A binder for this site on a bacterial phosphoesterase faces a mixed surface: leucines and a phenylalanine lie among lysines, glutamates and backbone groups, spread over strands, loops and a helix. It must cover the greasy parts while repaying any polar group for the water it displaces. All structures and binding effects here are predicted by computation; none has been measured in a laboratory.

Target sequence: MKIAIVSDSHDNLATLEKAFSYLNKEGIKTVVHCGDVCAPGTLKEISRLFPGEIHLVFGNVDGDQYSMLKAREEGKLPNVKFYGDSGELDIDGRRIAFCHKPLPAQGLAASGKYDLVFYGHTHQPGEEKTGKCRLVNPGTLAGMFSKATFAVYDTKTDKLELKLVEKLQESKN

Starting binder, a nanobody: EVQLVESGGGLVQAGESLRLSCAASGSTSNIFSMGWYRQPPGKQREGVAAIYDSDSTEYAESVKGRFAISKANAKNTVYLQMNSLRPEDTAVYYCKVLVNMRHYWGQGTQVTVSS

Structure prediction before any mutation:
């Protein structure tokens, strides 16, 4: 299956709308969000825009985590799963970990437990290996000091593809 | 596999200009971005400029207005025009290319700016 990895949206609703419109058109049902959303209202909008499952860790500027967790408890974020500071998934036998900051991500990658580790924080997209583990940053959806990007991972082919959000806009005109 | 060949470095006086070039060869289909980093003496490597396959550009604050990045897609080549050079621009300059989620680095070219 294909899953999307996004991070560091920093309340940029315009790039979120473009990115999630693409994911919905591609039939992608799973998103991993590596943190820095940042406002509870932005998370509510992400939940509305993407009907599939959203797996979220907190970043360093997610300042109102209590309101996010309370909204989830009250049923207002039915498709959002919170993992605290780090999370893990097994999808089609691919062992995946995710967190926000690079040092914890490097530790997870070095553990030998995971095939892929996703992280954010630096806003710099790319992949490197630690042993056999693929350590991956999808870039930022903010688009403030770096161009907005995200990644798509295909569990069947083991391929990662980086997407530049500004190229995704199909004219509604 | 991607190989990068850098050129254009050298010794210049403050206020002068240099143009760096970097040609990418090998598996260069779908280059996502190309750019330049530098490592000043005794300091960590830092980003200078990047250009994306959308032709959008980014610059470090310290070089905005003085440096210009450009590319020739037919040649898979990125250029860095460095104007109004300062002694603080002295560094080894590295070409970087992002292809298929992987970063490829050149060997570096020395730029030295004397007062």
């Amino acid at each position: 299956m294909k899953i999307a990895i996004v991070s560091d949206s920093h309340d940029n609703l315009a790039t979120l709308e473009k990115a999630f419109s693409y994911l919905n058109k591609e039939g992608i049902k799973t998103v991993v969000h590596c943190g820095d959303v940042c406002a509870p209202g932005t998370l509510k909008e992400i939940s509305r825009l993407f009907p599939g499952e959203i797996h979220l860790v907190f970043g360093n500027v997610d300042g109102d985590q209590y309101s996010m967790l309370k909204a989830r408890e009250e049923g207002k974020l039915p498709n959002v799963k919170f993992y605290g500071d780090s999370g893990e998934l097994d999808i089609d036998g691919r062992r995946i970990a995710f967190c926000h900051k690079p040092l914890p991500a490097q530790g997870l990658a070095a553990s030998g437990k995971y095939d892929l580790v996703f992280y954010g924080h630096t806003h710099q997209p790319g992949e490197e290996k630690t042993g056999k583990c693929r350590l991956v940053n999808p870039g930022t959806l903010a688009g403030m000091f770096s161009k907005a990007t995200f990644a798509v991972y295909d569990t069947k082919t083991d391929k990662l593809e980086l997407k530049l959000v500004e190229k995704l806009q199909e004219s509604k005109n | 596999e991607v190989q990068l060949v850098e050129s254009g470095g050298g010794l210049v006086q403050a206020g002068e200009s240099l143009r760096l070039s970097c040609a990418a060869s090998g598996s260069t289909s779908n280059i996502f971005s190309m750019g330049w980093y530098r490592q000043p003496p005794g300091k960590q490597r830092e980003g200078v400029a990047a250009i994306y396959d959308s032709d959008s550009t980014e610059y470090a604050e310290s070089v905005k207005g003085r440096f210009a990045i450009s590319k020739a897609n037919a040649k898979n080549t990125v250029y860095l025009q460095m104007n109004s050079l300062r002694p603080e621009d002295t560094a080894v300059y590295y070409c970087k290319v992002l292809v298929n989620m992987r970063h490829y680095w050149g060997q570096g070219t020395q730029v030295t700016v004397s007062s």

Residues are numbered sequentially along each chain, not by an antibody scheme. Each variant makes one replacement in the best design so far and is compared with it.

## Variant 1: F32Q

Problem: The binder's F32, in CDR1, packs against target T149, L162, K163 and L164. Which is predicted to bind more tightly, the F32Q variant or the starting design?

Solution: The starting design, by a wide margin. The variant has no reliable pose, so its contacts are unknown. A polar amide is probably a poor cover for the target's leucines.

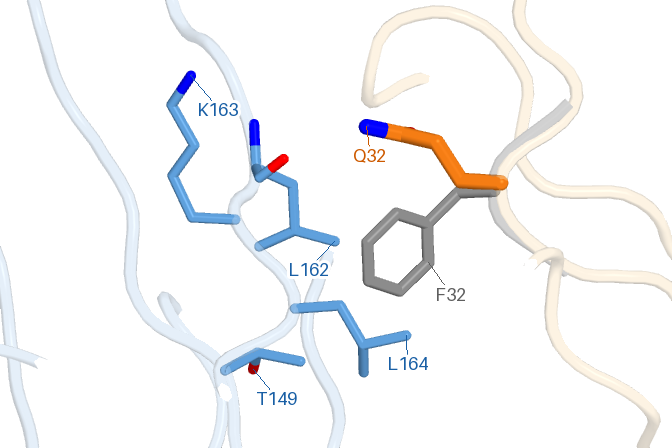
F32Q laid onto the earlier pose, with the old side chain gray, the new one orange, and target T149, L162, K163 and L164 blue. Throughout, dashed lines are the polar contacts of just the one model drawn; the text counts only contacts that most of the models share.

## Variant 2: F32M

Problem: F32M puts methionine in place of the same ring, beside target L162 and L164. Is the predicted effect on affinity positive, negative or null?

Solution: Negative, though less so than with glutamine. Again the pose is uncertain. Methionine is hydrophobic, but its flexible chain presumably cannot match a broad, rigid ring.

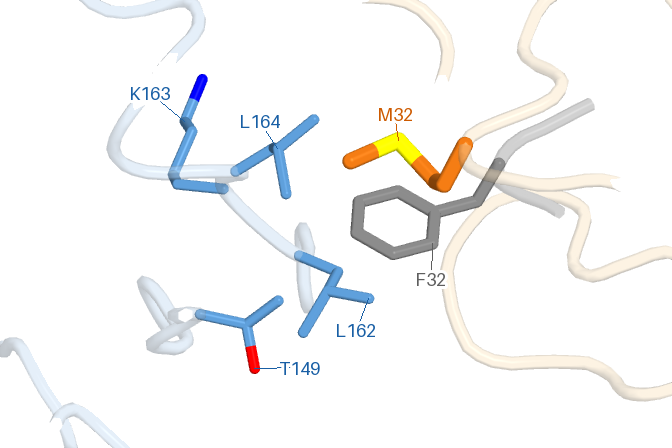
F32M beside target T149, L162, K163 and L164.

## Variant 3: Y52L

Problem: The binder's Y52, in CDR2, rests against target K147 and L164. Is the Y52L variant expected to keep, gain or lose binding?

Solution: It is likely to lose binding, and cannot be placed with confidence. Leucine may lack the reach and flat face to cover both the lysine's hydrocarbon stem and the neighboring leucine.

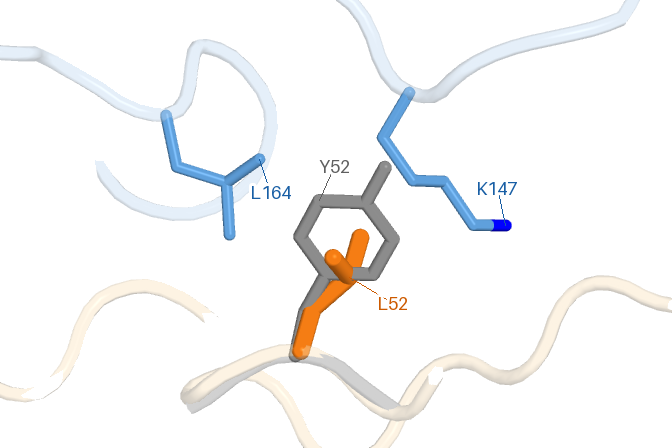
Y52L laid onto the earlier pose, with target K147 and L164.

## Variant 4: H103Y

Problem: The binder's H103, in CDR3, hydrogen-bonds to the backbone of target P125. How does predicted binding shift, if at all, with H103Y?

Solution: It hardly shifts, and H103 stays. Tyrosine keeps that bond, packs against P125 and adds a hydrogen bond to target Q124. Extra contacts need not bring a net gain, perhaps because they displace water that served as well.

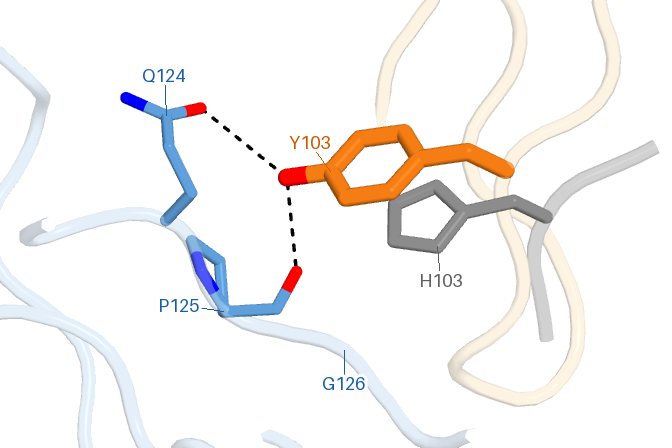
H103Y with target Q124, P125 and G126.

## Variant 5: T57N

Problem: The binder's T57, in CDR2, only grazes target K147. Does T57N help or harm predicted binding?

Solution: Neither, really, so T57 remains. Asparagine is just as marginal to K147, while elsewhere binder M101 settles against target E127. A side chain so little involved probably has little to give or lose.

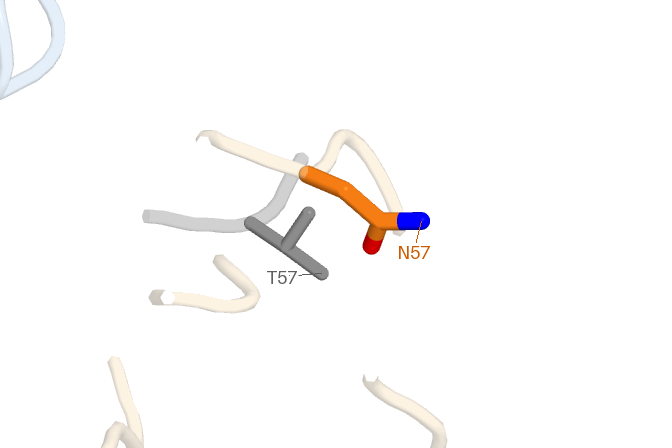
T57N, with no target residue near enough to be drawn.

## Variant 6: Y52V

Problem: Y52V exchanges the binder's tyrosine, which lies against target K147 and L164, for valine. Is binding expected to suffer, hold or improve?

Solution: It is expected to suffer, and no dependable pose emerges. Valine is shorter still than leucine, and together they suggest that hydrophobic character alone is not enough here.

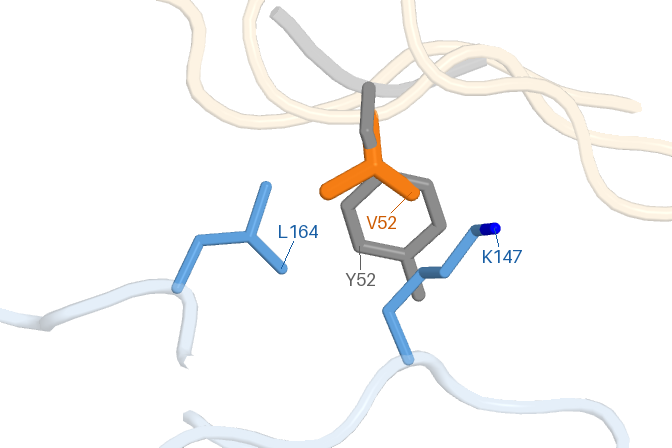
V replacing Y at binder position 52 (Y52V), beside target K147 and L164.

## Variant 7: H103N

Problem: H103N puts an amide where the binder's histidine bonds to the backbone of target P125. Which is predicted to bind more tightly, this variant or the best design so far?

Solution: The variant, and H103N is carried forward. Asparagine keeps the bond, and binder M101 now packs against target E127. That packing also appears with T57N to no benefit, so the contacts do not explain the gain. A compact side chain may simply make the bond more easily than a ring.

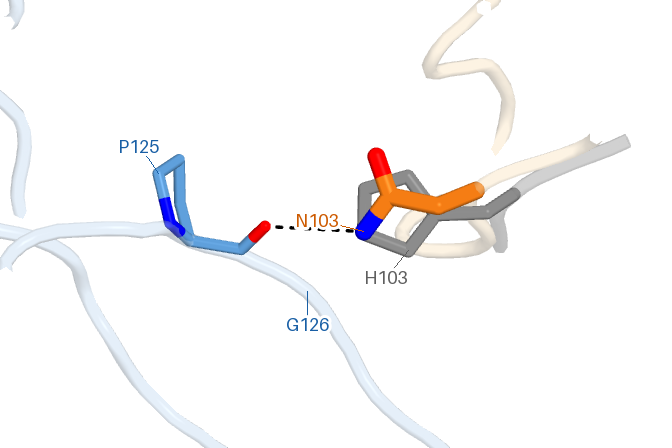
H103N with target P125 and G126.

## Variant 8: M101N

Problem: The binder's M101, in CDR3, packs against target G126, E127, L160 and L162, and pairs backbone to backbone with E127. Is the predicted effect of M101N positive, negative or null?

Solution: Positive, so M101N joins H103N. Asparagine preserves the backbone pairing and the packing against E127 and L162, and adds hydrogen bonds to E127 and the backbone of L160. Binder L98 also comes to rest against target L162. The amide probably satisfies polar groups on these strands that methionine could only cover.

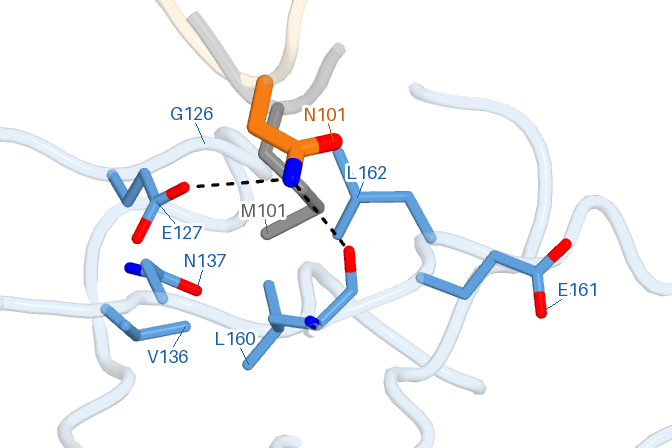
M101N amid target residues including G126, E127, L160 and L162.

## Variant 9: Y52E

Problem: In the best design so far, binder Y52 packs against target K147 and L164 and also hydrogen-bonds to the K147 backbone. Is the Y52E variant expected to keep, gain or lose binding?

Solution: It is likely to lose a great deal, and its pose is unresolved. Although glutamate could in principle pair with the lysine, it removes the ring and probably brings an unwelcome charge near target L164 and E166.

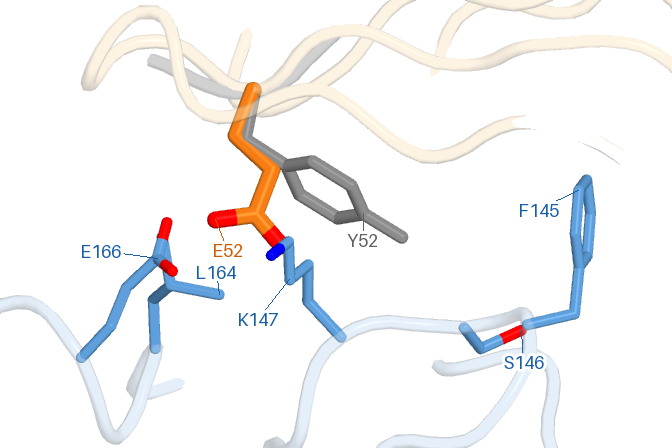
Y52E laid onto the earlier pose, with target F145, S146, K147, L164 and E166.

## Variant 10: F32T

Problem: The binder's F32 still lies across target T149, L162, K163 and L164. How does predicted binding shift, if at all, with F32T?

Solution: It shifts sharply downward, with no trustworthy pose. Threonine is small and partly polar, so it probably leaves the patch poorly covered. Like glutamine, it fares worse than nonpolar methionine does.

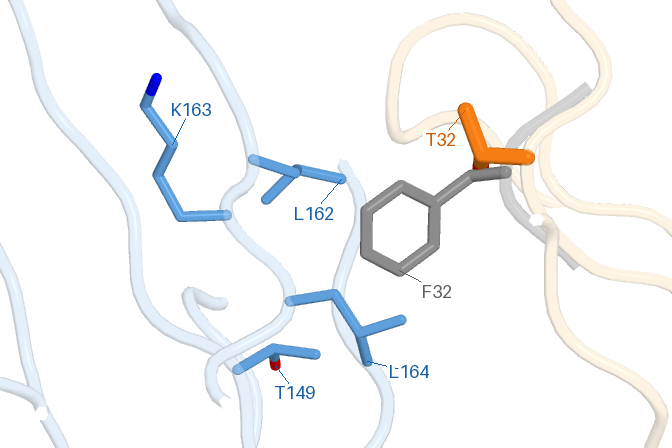
F32T laid onto the earlier pose, with target T149, L162, K163 and L164.

## Variant 11: Y59R

Problem: The binder's Y59, in CDR2, just brushes target F145. Does Y59R help or harm predicted binding?

Solution: Neither, and Y59 is retained. Arginine makes equally faint contact. Next door, binder E58 gains a salt bridge to target K147 but loses its hydrogen bonds to the backbones of S146 and K147, changes that may cancel.

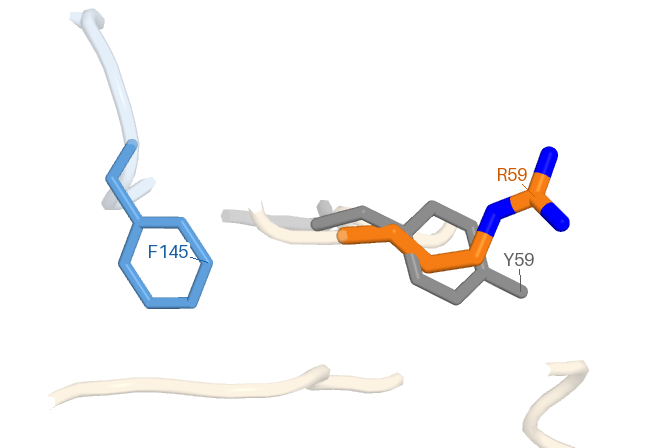
Y59R near target F145.

## Variant 12: E58T

Problem: The binder's E58, in CDR2, packs against target F145, S146 and K147 and hydrogen-bonds to the backbones of S146 and K147. Is binding expected to suffer, hold or improve with E58T?

Solution: It is expected to improve, and E58T is added to the two asparagines. Threonine packs against F145 and bonds to its backbone instead. It touches less of the target, but a short, neutral side chain plausibly fits this loop without the cost of partly burying a charge.

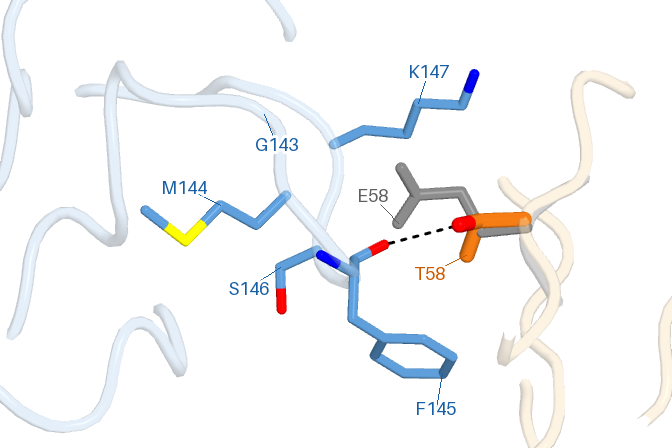
E58T beside the target loop from G143 to K147.

## Variant 13: Y52H

Problem: Y52H changes the ring that packs against target K147 and L164 and bonds to the K147 backbone. Which is predicted to bind more tightly, the variant or the best design so far?

Solution: The best design so far, by a long way. Histidine still touches both residues but loses the hydrogen bond. Leucine and valine cannot make that bond either, yet cost less in their comparisons, so histidine's polarity beside L164 probably contributes too.

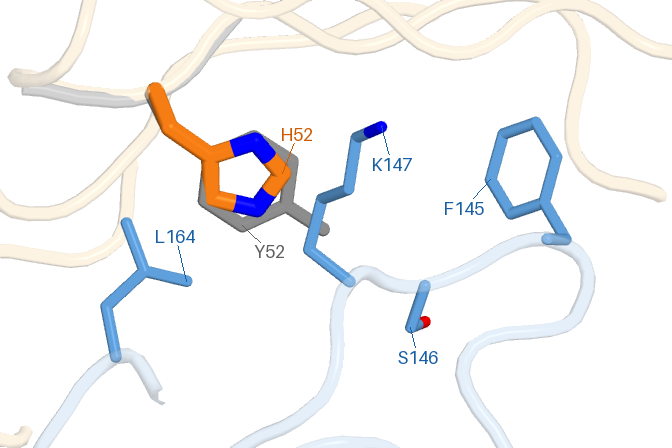
Y52H with target F145, S146, K147 and L164.

## Variant 14: T58M

Problem: The binder's T58 packs against target F145 and hydrogen-bonds to its backbone. Is the predicted effect of T58M positive, negative or null?

Solution: Negative. Methionine spreads over target F145, S146 and K147 but makes no hydrogen bond, and the binder's framework residue Y37 loses its packing against F145. The longer side chain may hold the loop away from the framework.

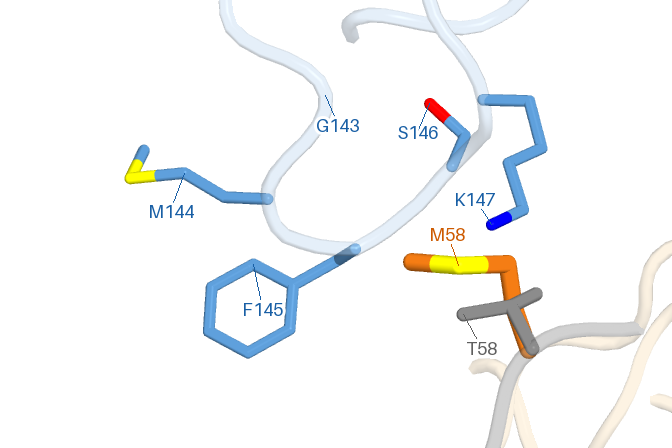
T58M beside the target loop from G143 to K147.

## Variant 15: Y59T

Problem: Y59T shrinks the binder side chain that lightly touches target F145. Is the variant expected to keep, gain or lose binding?

Solution: It is likely to keep it, and the replacement is not adopted. Threonine also only skims F145, which suggests that the tyrosine ring contributes little.

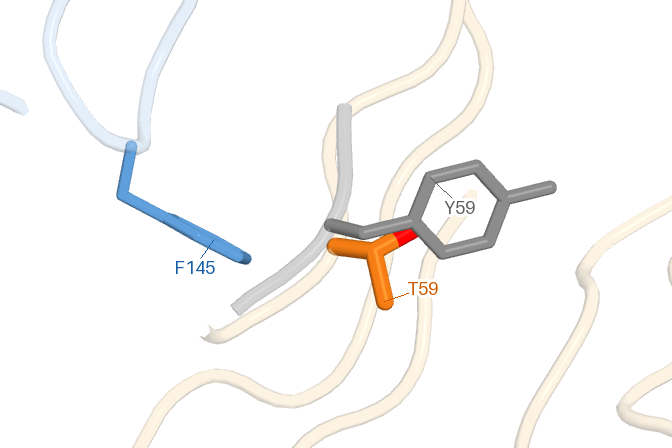
Y59T near target F145.

## Variant 16: Y59N

Problem: Y59N places an amide at the same binder position, where tyrosine is at the fringe of target F145. How does predicted binding shift, if at all?

Solution: It stays about level, so Y59 stays too. Asparagine scarcely reaches F145, and new packing of binder T58 against target K147 brings no clear benefit. This position seems indifferent to size and charge.

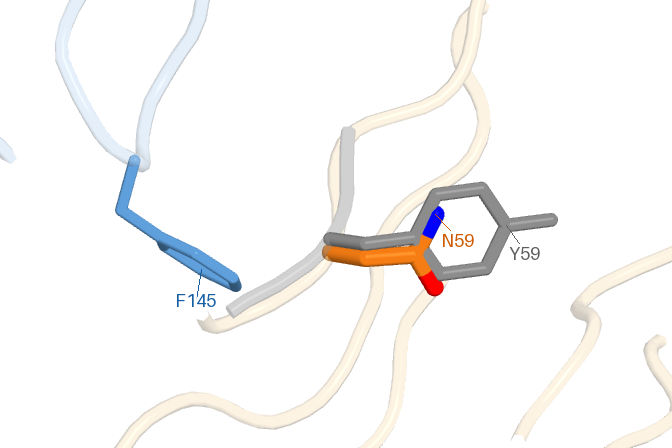
Y59N near target F145.

## Variant 17: T58Y

Problem: T58Y puts an aromatic ring where the binder's threonine contacts target F145 and bonds to its backbone. Does it help or harm predicted binding?

Solution: It harms it. Tyrosine packs against target F145 and S146 without the backbone bond. Binder Y37 again loses contact with F145, and binder N101 loses its side-chain bond to target E127. As with methionine, bulk here probably disturbs how the wider interface sits.

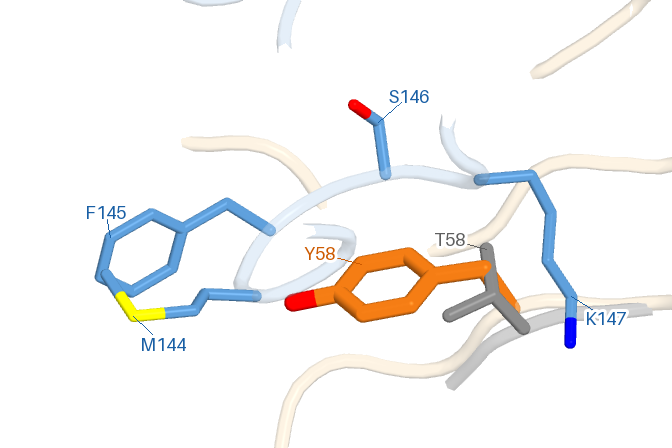
T58Y with target M144, F145, S146 and K147.

## What the target wants

The best design overall carries E58T, M101N and H103N. It is predicted to bind far better than the starting design, with a confidently modelled interface.

Final sequence: EVQLVESGGGLVQAGESLRLSCAASGSTSNIFSMGWYRQPPGKQREGVAAIYDSDSTTYAESVKGRFAISKANAKNTVYLQMNSLRPEDTAVYYCKVLVNNRNYWGQGTQVTVSS

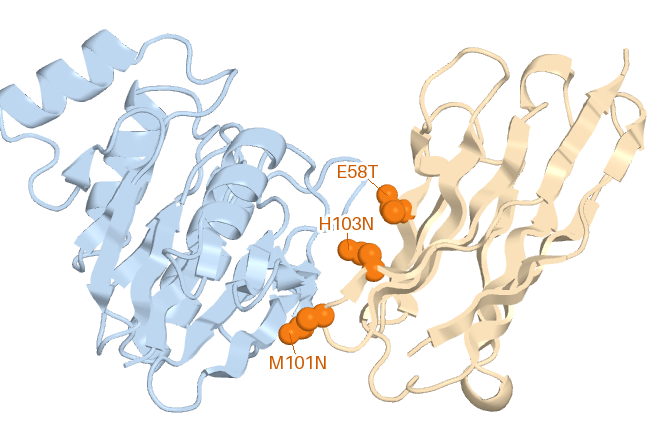
The final complex, with the target pale blue, the binder pale orange and the side chains that differ from the start as orange spheres.

The predictions favor keeping two aromatic anchors on the binder: F32 over target T149, L162, K163 and L164, and Y52 against target K147 and L164, bonded to the K147 backbone. Every replacement tried at either position lowers predicted binding, polar or charged ones most.

Where the target offers backbone groups, the predictions favor compact, neutral hydrogen-bonding side chains: binder T58 for target F145, N101 for E127 and L160, and N103 for P125. Bulky side chains at binder position 58 are best avoided, while the replacements tried at 57 and 59 make little difference.

Other modelled contacts go untested. Binder D53 forms a salt bridge with target K167, binder S54 and S56 bond to target E166, binder Y37 and K96 bond to target Q124, and binder L98 packs against target P125 and L162. Overall, the predictions reward a side chain matched to its partner's size and polarity more than one that simply touches more of the target.